The target is small ribosomal subunit protein bS6 from Mycoplasmopsis.

Target sequence: MSKYEIMLIVDPKADASVATNLLNEVFGKDVKKAEKLELTELAYPINKSKHAQYVYAEVETNPANIAEFTRKANILKTLWRQLVINLDSEKGYGKEVKVKKTSKRDSSFAKKPAKTEKVASN

Starting minibinder sequence: GEYSEKEIIEMSYEAQRDVFRRMSRRNLMMKALQIASNARVAREKSREQGRRYRTAIRALREVMERRGLKFPEPQ

Predicted structure:
């Protein structure tokens, strides 16, 4: 339905197929291109690796599948980063992007009374 | 030509923004992932490098959002 580009950073100690397997699992035939960009030199080593594995993909699929892919990719520890771009709405303003900071930050939002007891007496 | 991650990080915010605005979408995606991936490590190495990476991320976000591309914010 919509055309997307996806770029993933994969743990260099893992097989890049972790990323391509997930792409095929979620998108199946909707994957139009998948390519390993085996090298980009890192300015800082990650886990003693000066290089990271990048996987680039083009998919043509429903937005719901993108949301599922993003969710599953966030769970895999071997996929360090992901970026999904909707090509059909590249020039569309107000278009929602599924990027969420769903880290546990907001999960600790309410319970910080112990912290205030220690610092608030300043 | 193309600027390396190291060269971009040393630029001012406005220079970074100008460089990112000229990038193709694919190069912009790659730089965004590179810079976002290294931001934490850079901060651990020095506070100044952490600040430079944070500034670059702000520039990336601004440029990407203006194009209708939303920069995913890692933790």
């Amino acid at each position: 339905m919509s055309k997307y580009e996806i770029m993933l950073i994969v743990d260099p100690k893992a097989d890049a197929s972790v990323a391509t397997n997930l792409l095929n699992e979620v998108f199946g035939k909707d994957v139009k291109k998948a390519e390993k960009l085996e090298l980009t030199e890192l300015a800082y080593p990650i886990n003693k690796s000066k290089h990271a594995q990048y996987v680039y993909a083009e998919v043509e699929t429903n937005p719901a599948n993108i949301a599922e892919f993003t969710r599953k990719a966030n769970i895999l520890k071997t996929l360090w980063r992901q970026l999904v771009i909707n090509l059909d709405s590249e020039k569309g303003y107000g278009k929602e992007v599924k990027v969420k900071k769903t880290s546990k930050r907001d999960s600790s939002f309410a319970k910080k009374p112990a912290k205030t007891e220690k610092v608030a007496s300043n | 030509g193309e600027y390396s991650e190291k060269e971009i990080i040393e630029m001012s915010y406005e220079a970074q923004r100008d460089v990112f605005r000229r990038m193709s979408r694919r190069n912009l995606m790659m730089k965004a992932l590179q810079i976002a991936s290294n931001a934490r490590v850079a901060r651990e190495k020095s506070r100044e490098q952490g600040r430079r990476y944070r500034t670059a991320i702000r520039a990336l976000r601004e440029v990407m959002e203006r194009r209708g591309l939303k920069f995913p914010e890692p933790q």

All structures and binding effects here are computed, not measured, with a model's score for the interface deciding each comparison.

## Trial 1: positions 6 and 49

The starting design is the first template. Changing lysine 6 to isoleucine in helix 1 and glutamine 49 to tyrosine in helix 4 makes predicted affinity fall, so neither change is kept. Neither design can be placed reliably on the target, leaving no contacts to explain the difference.

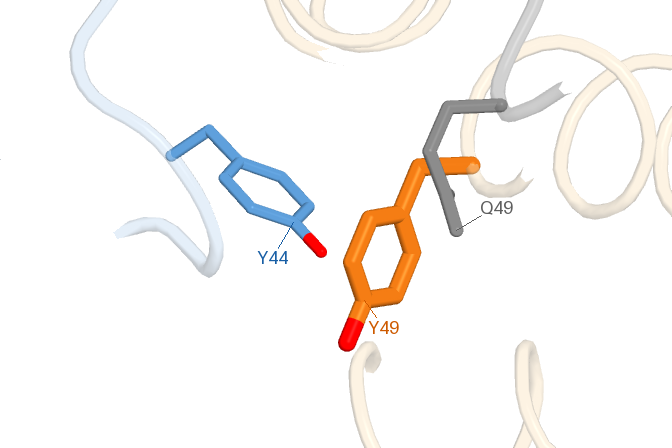
Glutamine 49 to tyrosine near target Tyr44, with the old side chain gray, the new one orange and the target blue. Here and below, any dashes link polar atoms that lie close in one sampled model; the text counts only contacts that most of the models share.

## Trial 2: positions 29 and 69

With methionine 29 to phenylalanine in helix 3 and leucine 69 to arginine in a loop, the variant is inferior by the score. Its position on the target is as uncertain as the template's, and the template stays.

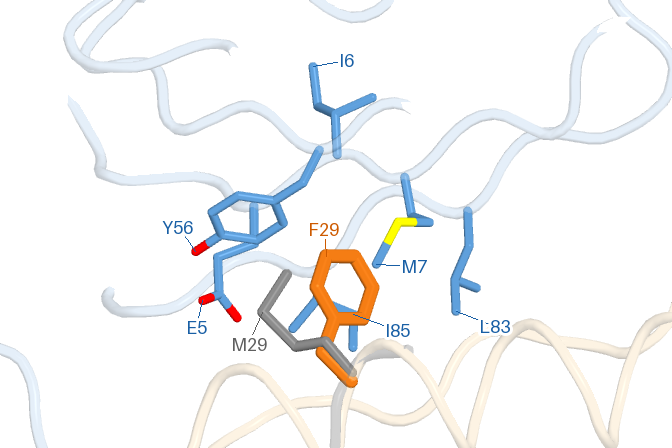
Methionine 29 to phenylalanine among target Glu5, Met7, Leu83 and Ile85, with the old binder overlaid on the new pose.

## Trial 3: position 53

Tyrosine 53 to glutamate is tried in helix 4, and predicted affinity falls. An aromatic ring gives way to a negative charge, but without a dependable pose for either design the cause remains open. Tyr53 is retained.

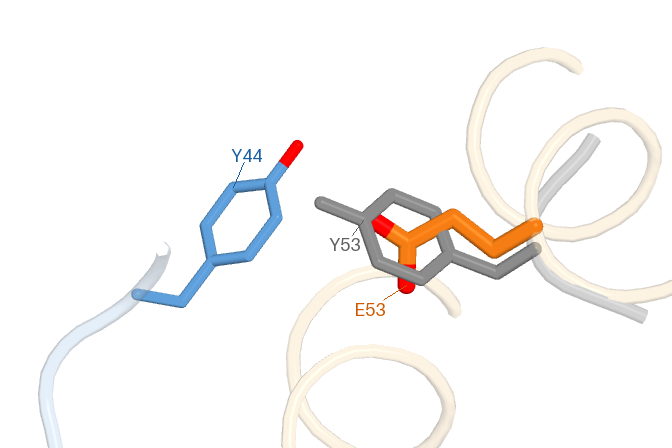
Tyrosine 53 to glutamate near target Tyr44, with the old binder overlaid on the new pose.

## Trial 4: positions 34 and 45

Helix 3 takes two changes, glutamine 34 to asparagine and lysine 45 to glutamate. Predicted affinity rises sharply, and this design becomes the template.

The binder now has a well-defined pose. Its Asn34 hydrogen-bonds to target Tyr54, while its Glu45 lies against target Tyr44 and hydrogen-bonds to it. The shorter amide may suit the distance to Tyr54, and a carboxylate is a good acceptor for a tyrosine hydroxyl. Either change, or both, could account for the gain.

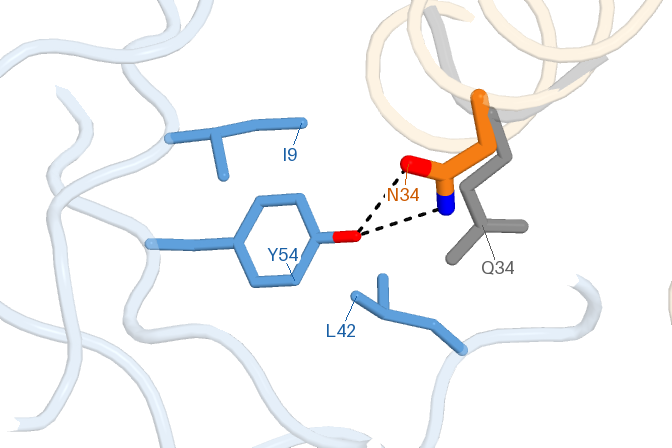
Glutamine 34 to asparagine with target Ile9, Leu42 and Tyr54, the old binder overlaid on the new pose.

## Trial 5: positions 45 and 66

Glutamate 45 to glutamine, together with arginine 66 to lysine in helix 4, is far inferior by the score and is discarded. The pose becomes uncertain again. In the template, Glu45 engages target Tyr44, whereas Arg66 has no consistent partner. Replacing the carboxylate with a weaker acceptor is a plausible cause, though the pair does not isolate it.

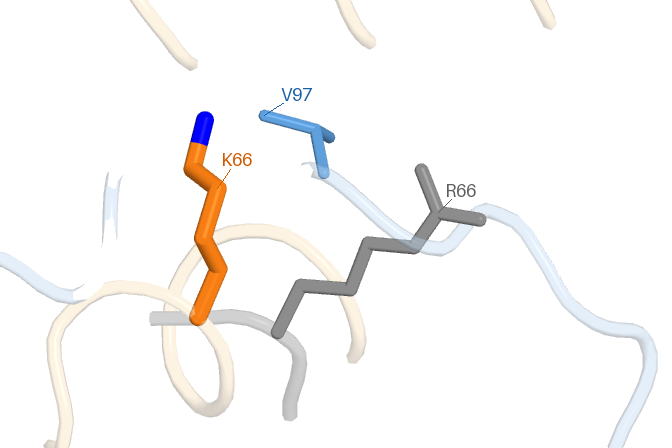
Arginine 66 to lysine, shown with target Val97.

## Trial 6: positions 5 and 22

The changes are glutamate 5 to arginine in helix 1 and arginine 22 to alanine in helix 2. Predicted affinity falls steeply, and the template stands. Binder Glu5 rests on target Ala43 in the template, and binder Arg22 makes no lasting contact. The variant has no reliable placement, so the effects of the charge reversal and the truncation cannot be told apart.

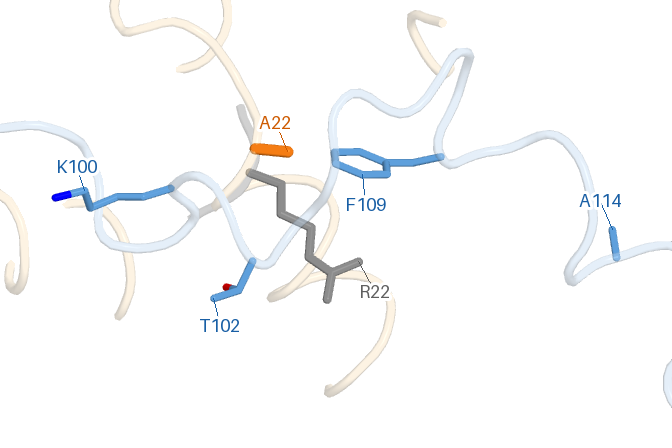
Arginine 22 to alanine, shown with target Lys100, Thr102, Phe109 and Ala114.

## Trial 7: position 16

Glutamine 16 to leucine, in helix 2, proves far inferior by the score and is dropped. The binder loses its defined pose even though Gln16 has no regular contact with the target. The contacts do not explain this result.

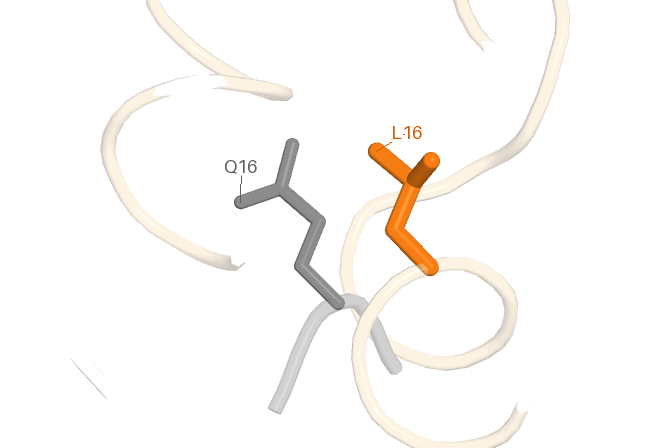
Glutamine 16 to leucine, with no target residue near enough to draw.

## Trial 8: position 26

Changing arginine 26 to glutamate in helix 3 brings a large fall in predicted affinity. The template's Arg26 forms a salt bridge with target Glu35 and lies against target Leu37 and Tyr56, while the variant cannot be placed with confidence. Glutamate might suit the nearby target Lys33, but it would turn attraction to Glu35 into repulsion, which probably matters more. Arg26 stays.

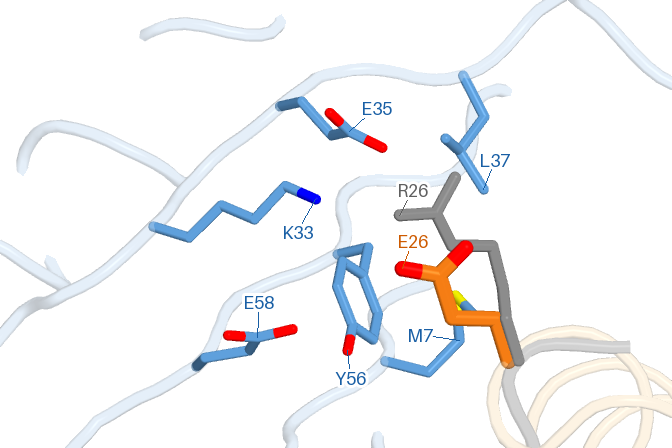
Arginine 26 to glutamate near target Lys33, Glu35, Leu37 and Tyr56, with the variant superimposed on the template's pose.

## Trial 9: positions 18 and 49

Aspartate 18 to tryptophan in helix 2 is paired with glutamine 49 to valine. The pair is far inferior by the score and is not kept. In the template, Asp18 only grazes target Lys100, while Gln49 hydrogen-bonds to target Tyr44. Valine's side chain cannot make that bond, which may be why the pose becomes uncertain, although the bulky tryptophan could also contribute.

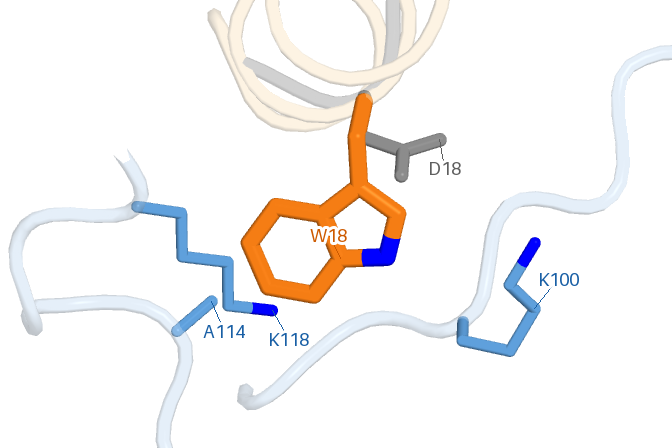
Aspartate 18 to tryptophan with target Lys100, Ala114 and Lys118, the variant superimposed on the template's pose.

## Trial 10: position 18

Aspartate 18 to glutamine leaves predicted affinity essentially unchanged, and the template keeps Asp18. The pose shifts, the faint contact with target Lys100 disappears, and binder Arg21 leaves target Val97. Neither these contacts nor the negative charge at position 18 seems to count for much.

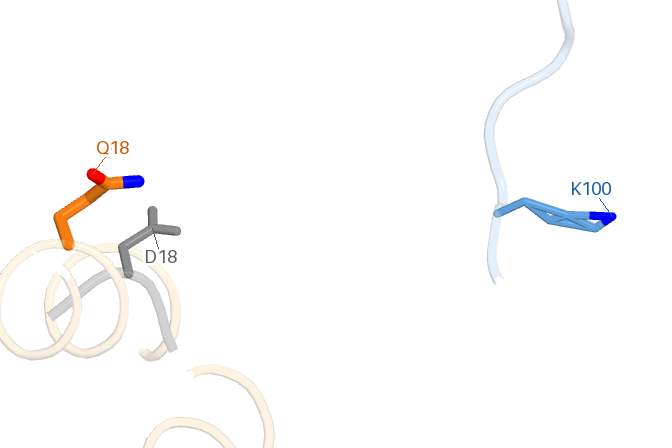
Aspartate 18 to glutamine, shown with target Lys100.

## Trial 11: position 30

Methionine 30 to phenylalanine, in helix 3, is superior by the score and enters the template. Binder Met30 sits against target Met7 and Tyr54, and Phe30 keeps both while also reaching target Thr40. The broad, rigid ring likely covers this largely nonpolar patch more fully. The pose adjusts and binder Arg21 again parts from target Val97, consistent with that contact being dispensable.

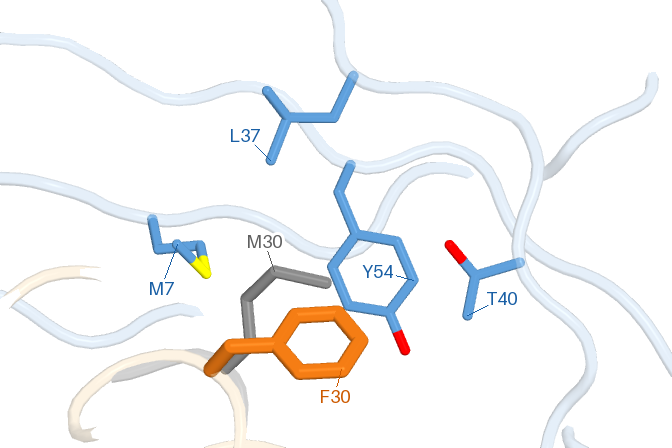
Methionine 30 to phenylalanine among target Met7, Leu37, Thr40 and Tyr54.

## Trial 12: position 38

With asparagine 38 to histidine in helix 3, predicted affinity falls sharply. The template's Asn38 lies against target Tyr44, and the variant has no trustworthy pose. The larger imidazole ring may be hard to accommodate beside this target loop without disturbing other contacts. Asn38 remains.

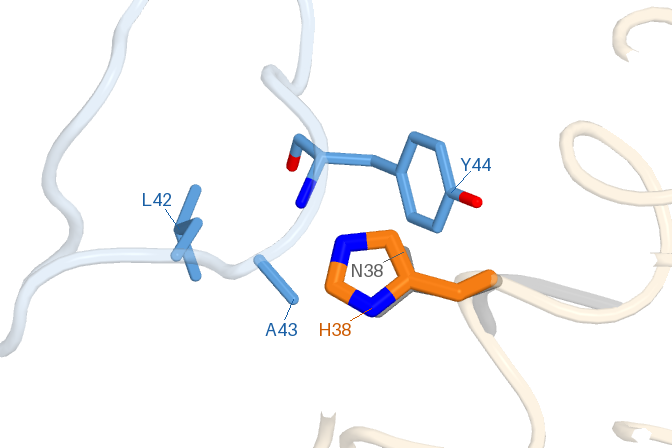
Asparagine 38 to histidine near target Leu42, Ala43 and Tyr44, with the variant superimposed on the template's pose.

## Trial 13: position 35

Isoleucine 35 to leucine, also in helix 3, is far inferior by the score and is set aside. Ile35 has no stable target contact, yet moving a branch of the side chain leaves the pose unresolved. An effect on the binder's internal packing is possible, but the interface offers no explanation.

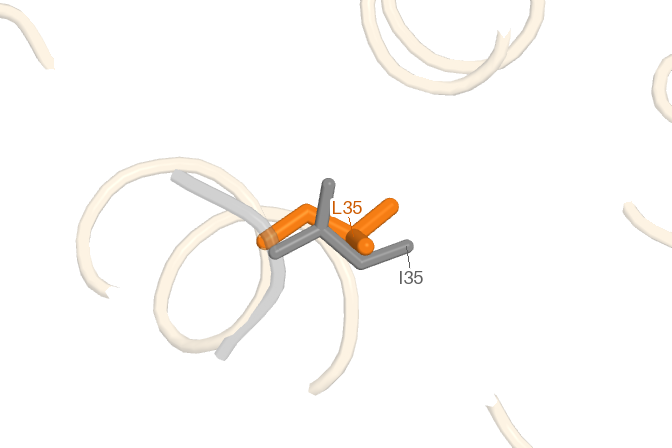
Isoleucine 35 to leucine, superimposed on the template's pose, with no target residue near enough to draw.

## Trial 14: positions 31 and 32

Lysine 31 to methionine and alanine 32 to serine alter neighbors in helix 3. Predicted affinity falls, so the template is unchanged. Position 31 has no steady partner in either design, and position 32 just brushes target Leu83 in both. Elsewhere, binder Arg25 loses its packing against target Glu90. Serine favors helices less than alanine does and might unsettle this one, but its effect is not isolated.

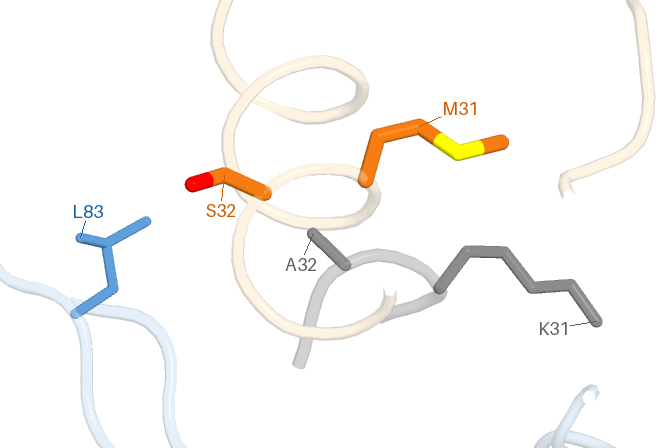
Alanine 32 to serine and lysine 31 to methionine, shown with target Leu83.

## Trial 15: position 70

In the loop after helix 4, lysine 70 to proline causes a steep fall in predicted affinity and is rejected. The backbone of binder Lys70 hydrogen-bonds to the backbone of target Asn86, whereas Pro70 rests on target Ile85. The pose moves, and binder Arg25 no longer lies against target Glu90. Proline lacks an amide hydrogen and restricts backbone shape, so it probably cannot support the same pairing with the target strand.

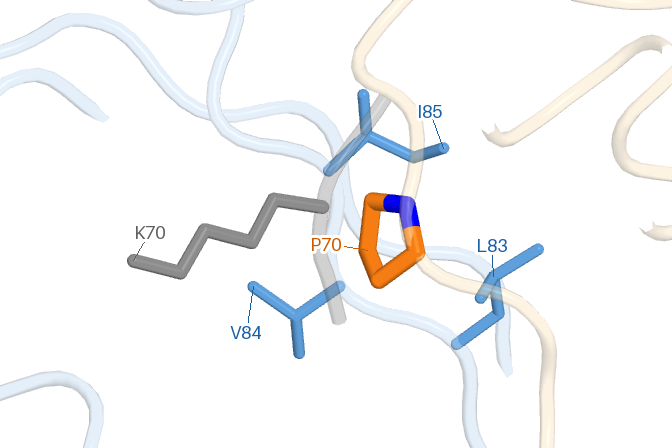
Lysine 70 to proline beside target Leu83, Val84 and Ile85, with the old binder overlaid on the new pose.

## Trial 16: position 65

Glutamate 65 to arginine reverses a charge in helix 4. Predicted affinity rises, and Arg65 is carried forward. The pose shifts, but neither side chain touches the target consistently, so direct contacts do not account for the gain. Longer-range electrostatics or an effect within the binder may be involved.

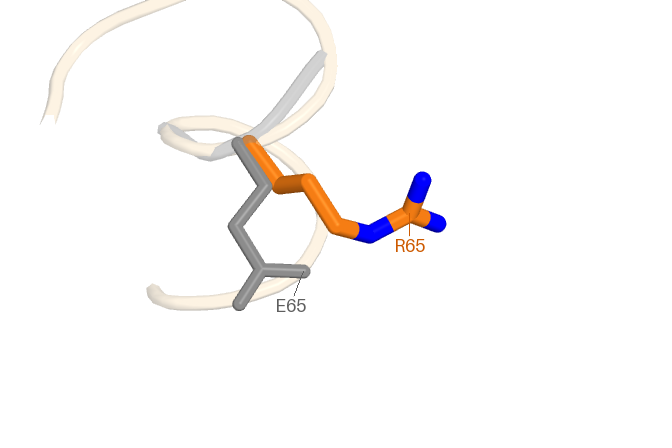
Glutamate 65 to arginine, with the old binder overlaid on the new pose and no target residue near enough to draw.

## Trial 17: positions 27 and 31

Asparagine 27 to aspartate joins lysine 31 to methionine in helix 3. The result is superior by the score and becomes the template. Neither position has a persistent target contact before or after, leaving the gain unexplained and the credit unassigned. Met31 is evidently acceptable here, which hints that Ser32 is the liability in trial 14, although the templates differ.

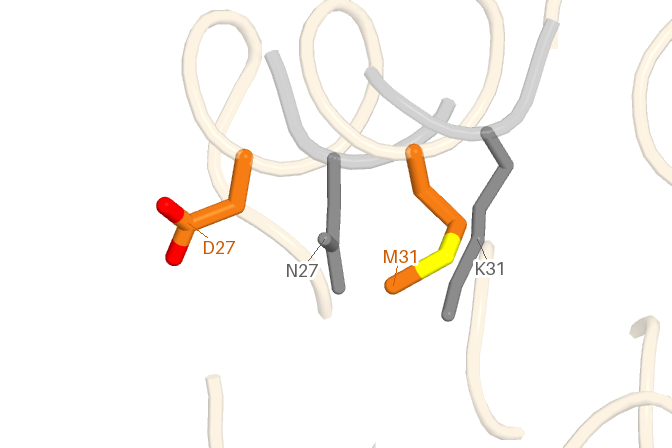
Lysine 31 to methionine and asparagine 27 to aspartate, with no target residue near enough to draw.

## Trial 18: positions 38 and 70

Asparagine 38 to histidine and lysine 70 to proline are combined on the updated template. Predicted affinity falls sharply, and neither is adopted.

Binder His38 reaches beyond target Tyr44 to Leu42, Ala43 and Ile46, and hydrogen-bonds to the Tyr44 backbone. Binder Pro70 again trades the backbone bond with target Asn86 for contact with Ile85. As the pose shifts, binder Ser37, Met64 and Phe71 lose their packing against target Arg81, Ile85 and Leu83, respectively. The losses along the strand appear to outweigh the gains at the target loop.

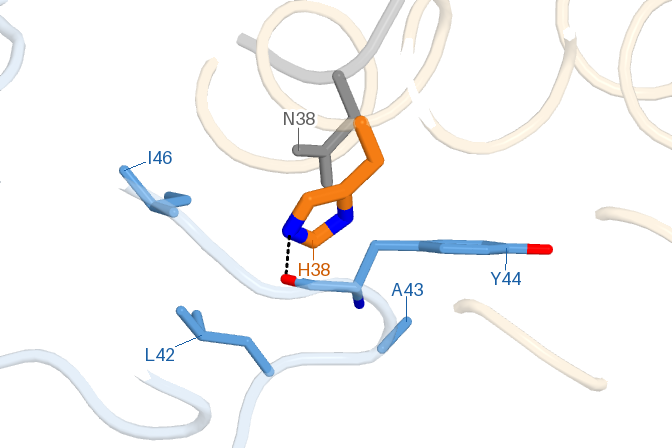
Asparagine 38 to histidine, shown with target Leu42, Ala43, Tyr44 and Ile46.

## Trial 19: position 38

Asparagine 38 to histidine, made alone on the same template, is far inferior by the score and is discarded. His38 touches target Leu42, Ala43 and Tyr44 and bonds to the Tyr44 backbone. However, the hydrogen bonds from binder Glu45 to target Tyr44 and from binder Lys70 to target Asn86 vanish, as does the packing of binder Met64 against target Ile85. Histidine is thus costly even without the proline, perhaps because its local fit comes at the expense of the wider interface.

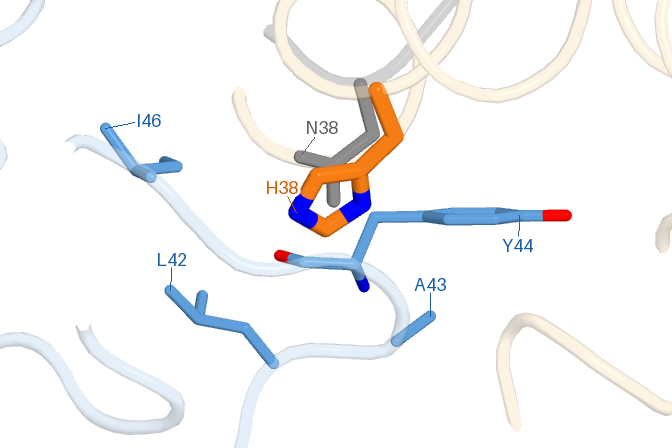
Asparagine 38 to histidine beside target Leu42, Ala43, Tyr44 and Ile46.

## The resulting design

The best design is the template from trial 17, which is far superior to the start by the score and has a confidently predicted interface. It carries asparagine 27 to aspartate, methionine 30 to phenylalanine, lysine 31 to methionine, glutamine 34 to asparagine, lysine 45 to glutamate and glutamate 65 to arginine.

Final sequence: GEYSEKEIIEMSYEAQRDVFRRMSRRDLMFMALNIASNARVAREESREQGRRYRTAIRALREVMRRRGLKFPEPQ

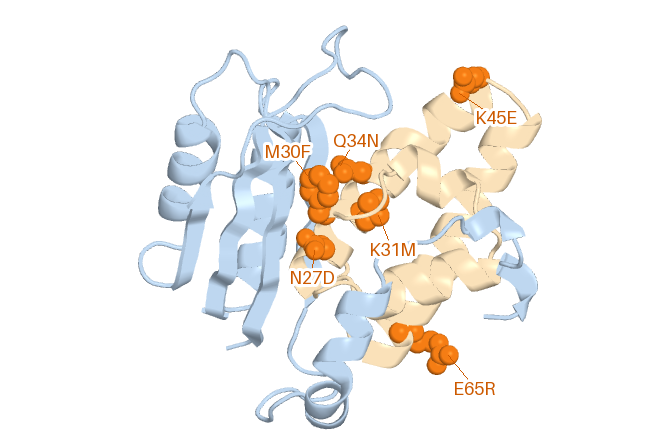
The whole final complex, with the target pale blue, the binder pale orange and side chains that differ from the start as orange spheres.

## What this target wants from a binder

The predictions favor a helix that lays nonpolar side chains across the target's strands, with polar partners alongside. Binder Met29 and Leu33 cover the region around target Met7 and Leu83, and phenylalanine is preferred to methionine at position 30, against target Met7, Thr40 and Tyr54. Small polar side chains, binder Asn34 and Ser37, hydrogen-bond to target Tyr54 and Arg81, respectively. Positive charge suits binder positions 25 and 26, where Arg25 pairs with target Glu5 and Glu90, and Arg26 with target Glu35. Of these binder positions, only 26 and 30 are tested singly.

Target Tyr44 is a second focus, surrounded by binder Asn38, Val41, Ala42, Glu45, Gln49 and Tyr53. Here the predictions favor the compact asparagine at 38 and hydrogen-bonding side chains at 45 and 49, though the evidence for Glu45 and Gln49 comes from paired changes.

Binder residues 67, 68 and 70 make backbone hydrogen bonds to target Lys91, Glu90 and Asn86, while nonpolar binder Met64, Leu69, Phe71 and Pro72 gather around target Ile85. This stretch appears to need a backbone free to pair with the target.

The predictions argue against glutamate at binder position 26, histidine at 38 and proline at 70, and against gaining local contacts at the cost of established ones. They also disfavor leucine at 16 or 35, so a position without steady target contacts should not be assumed free to change.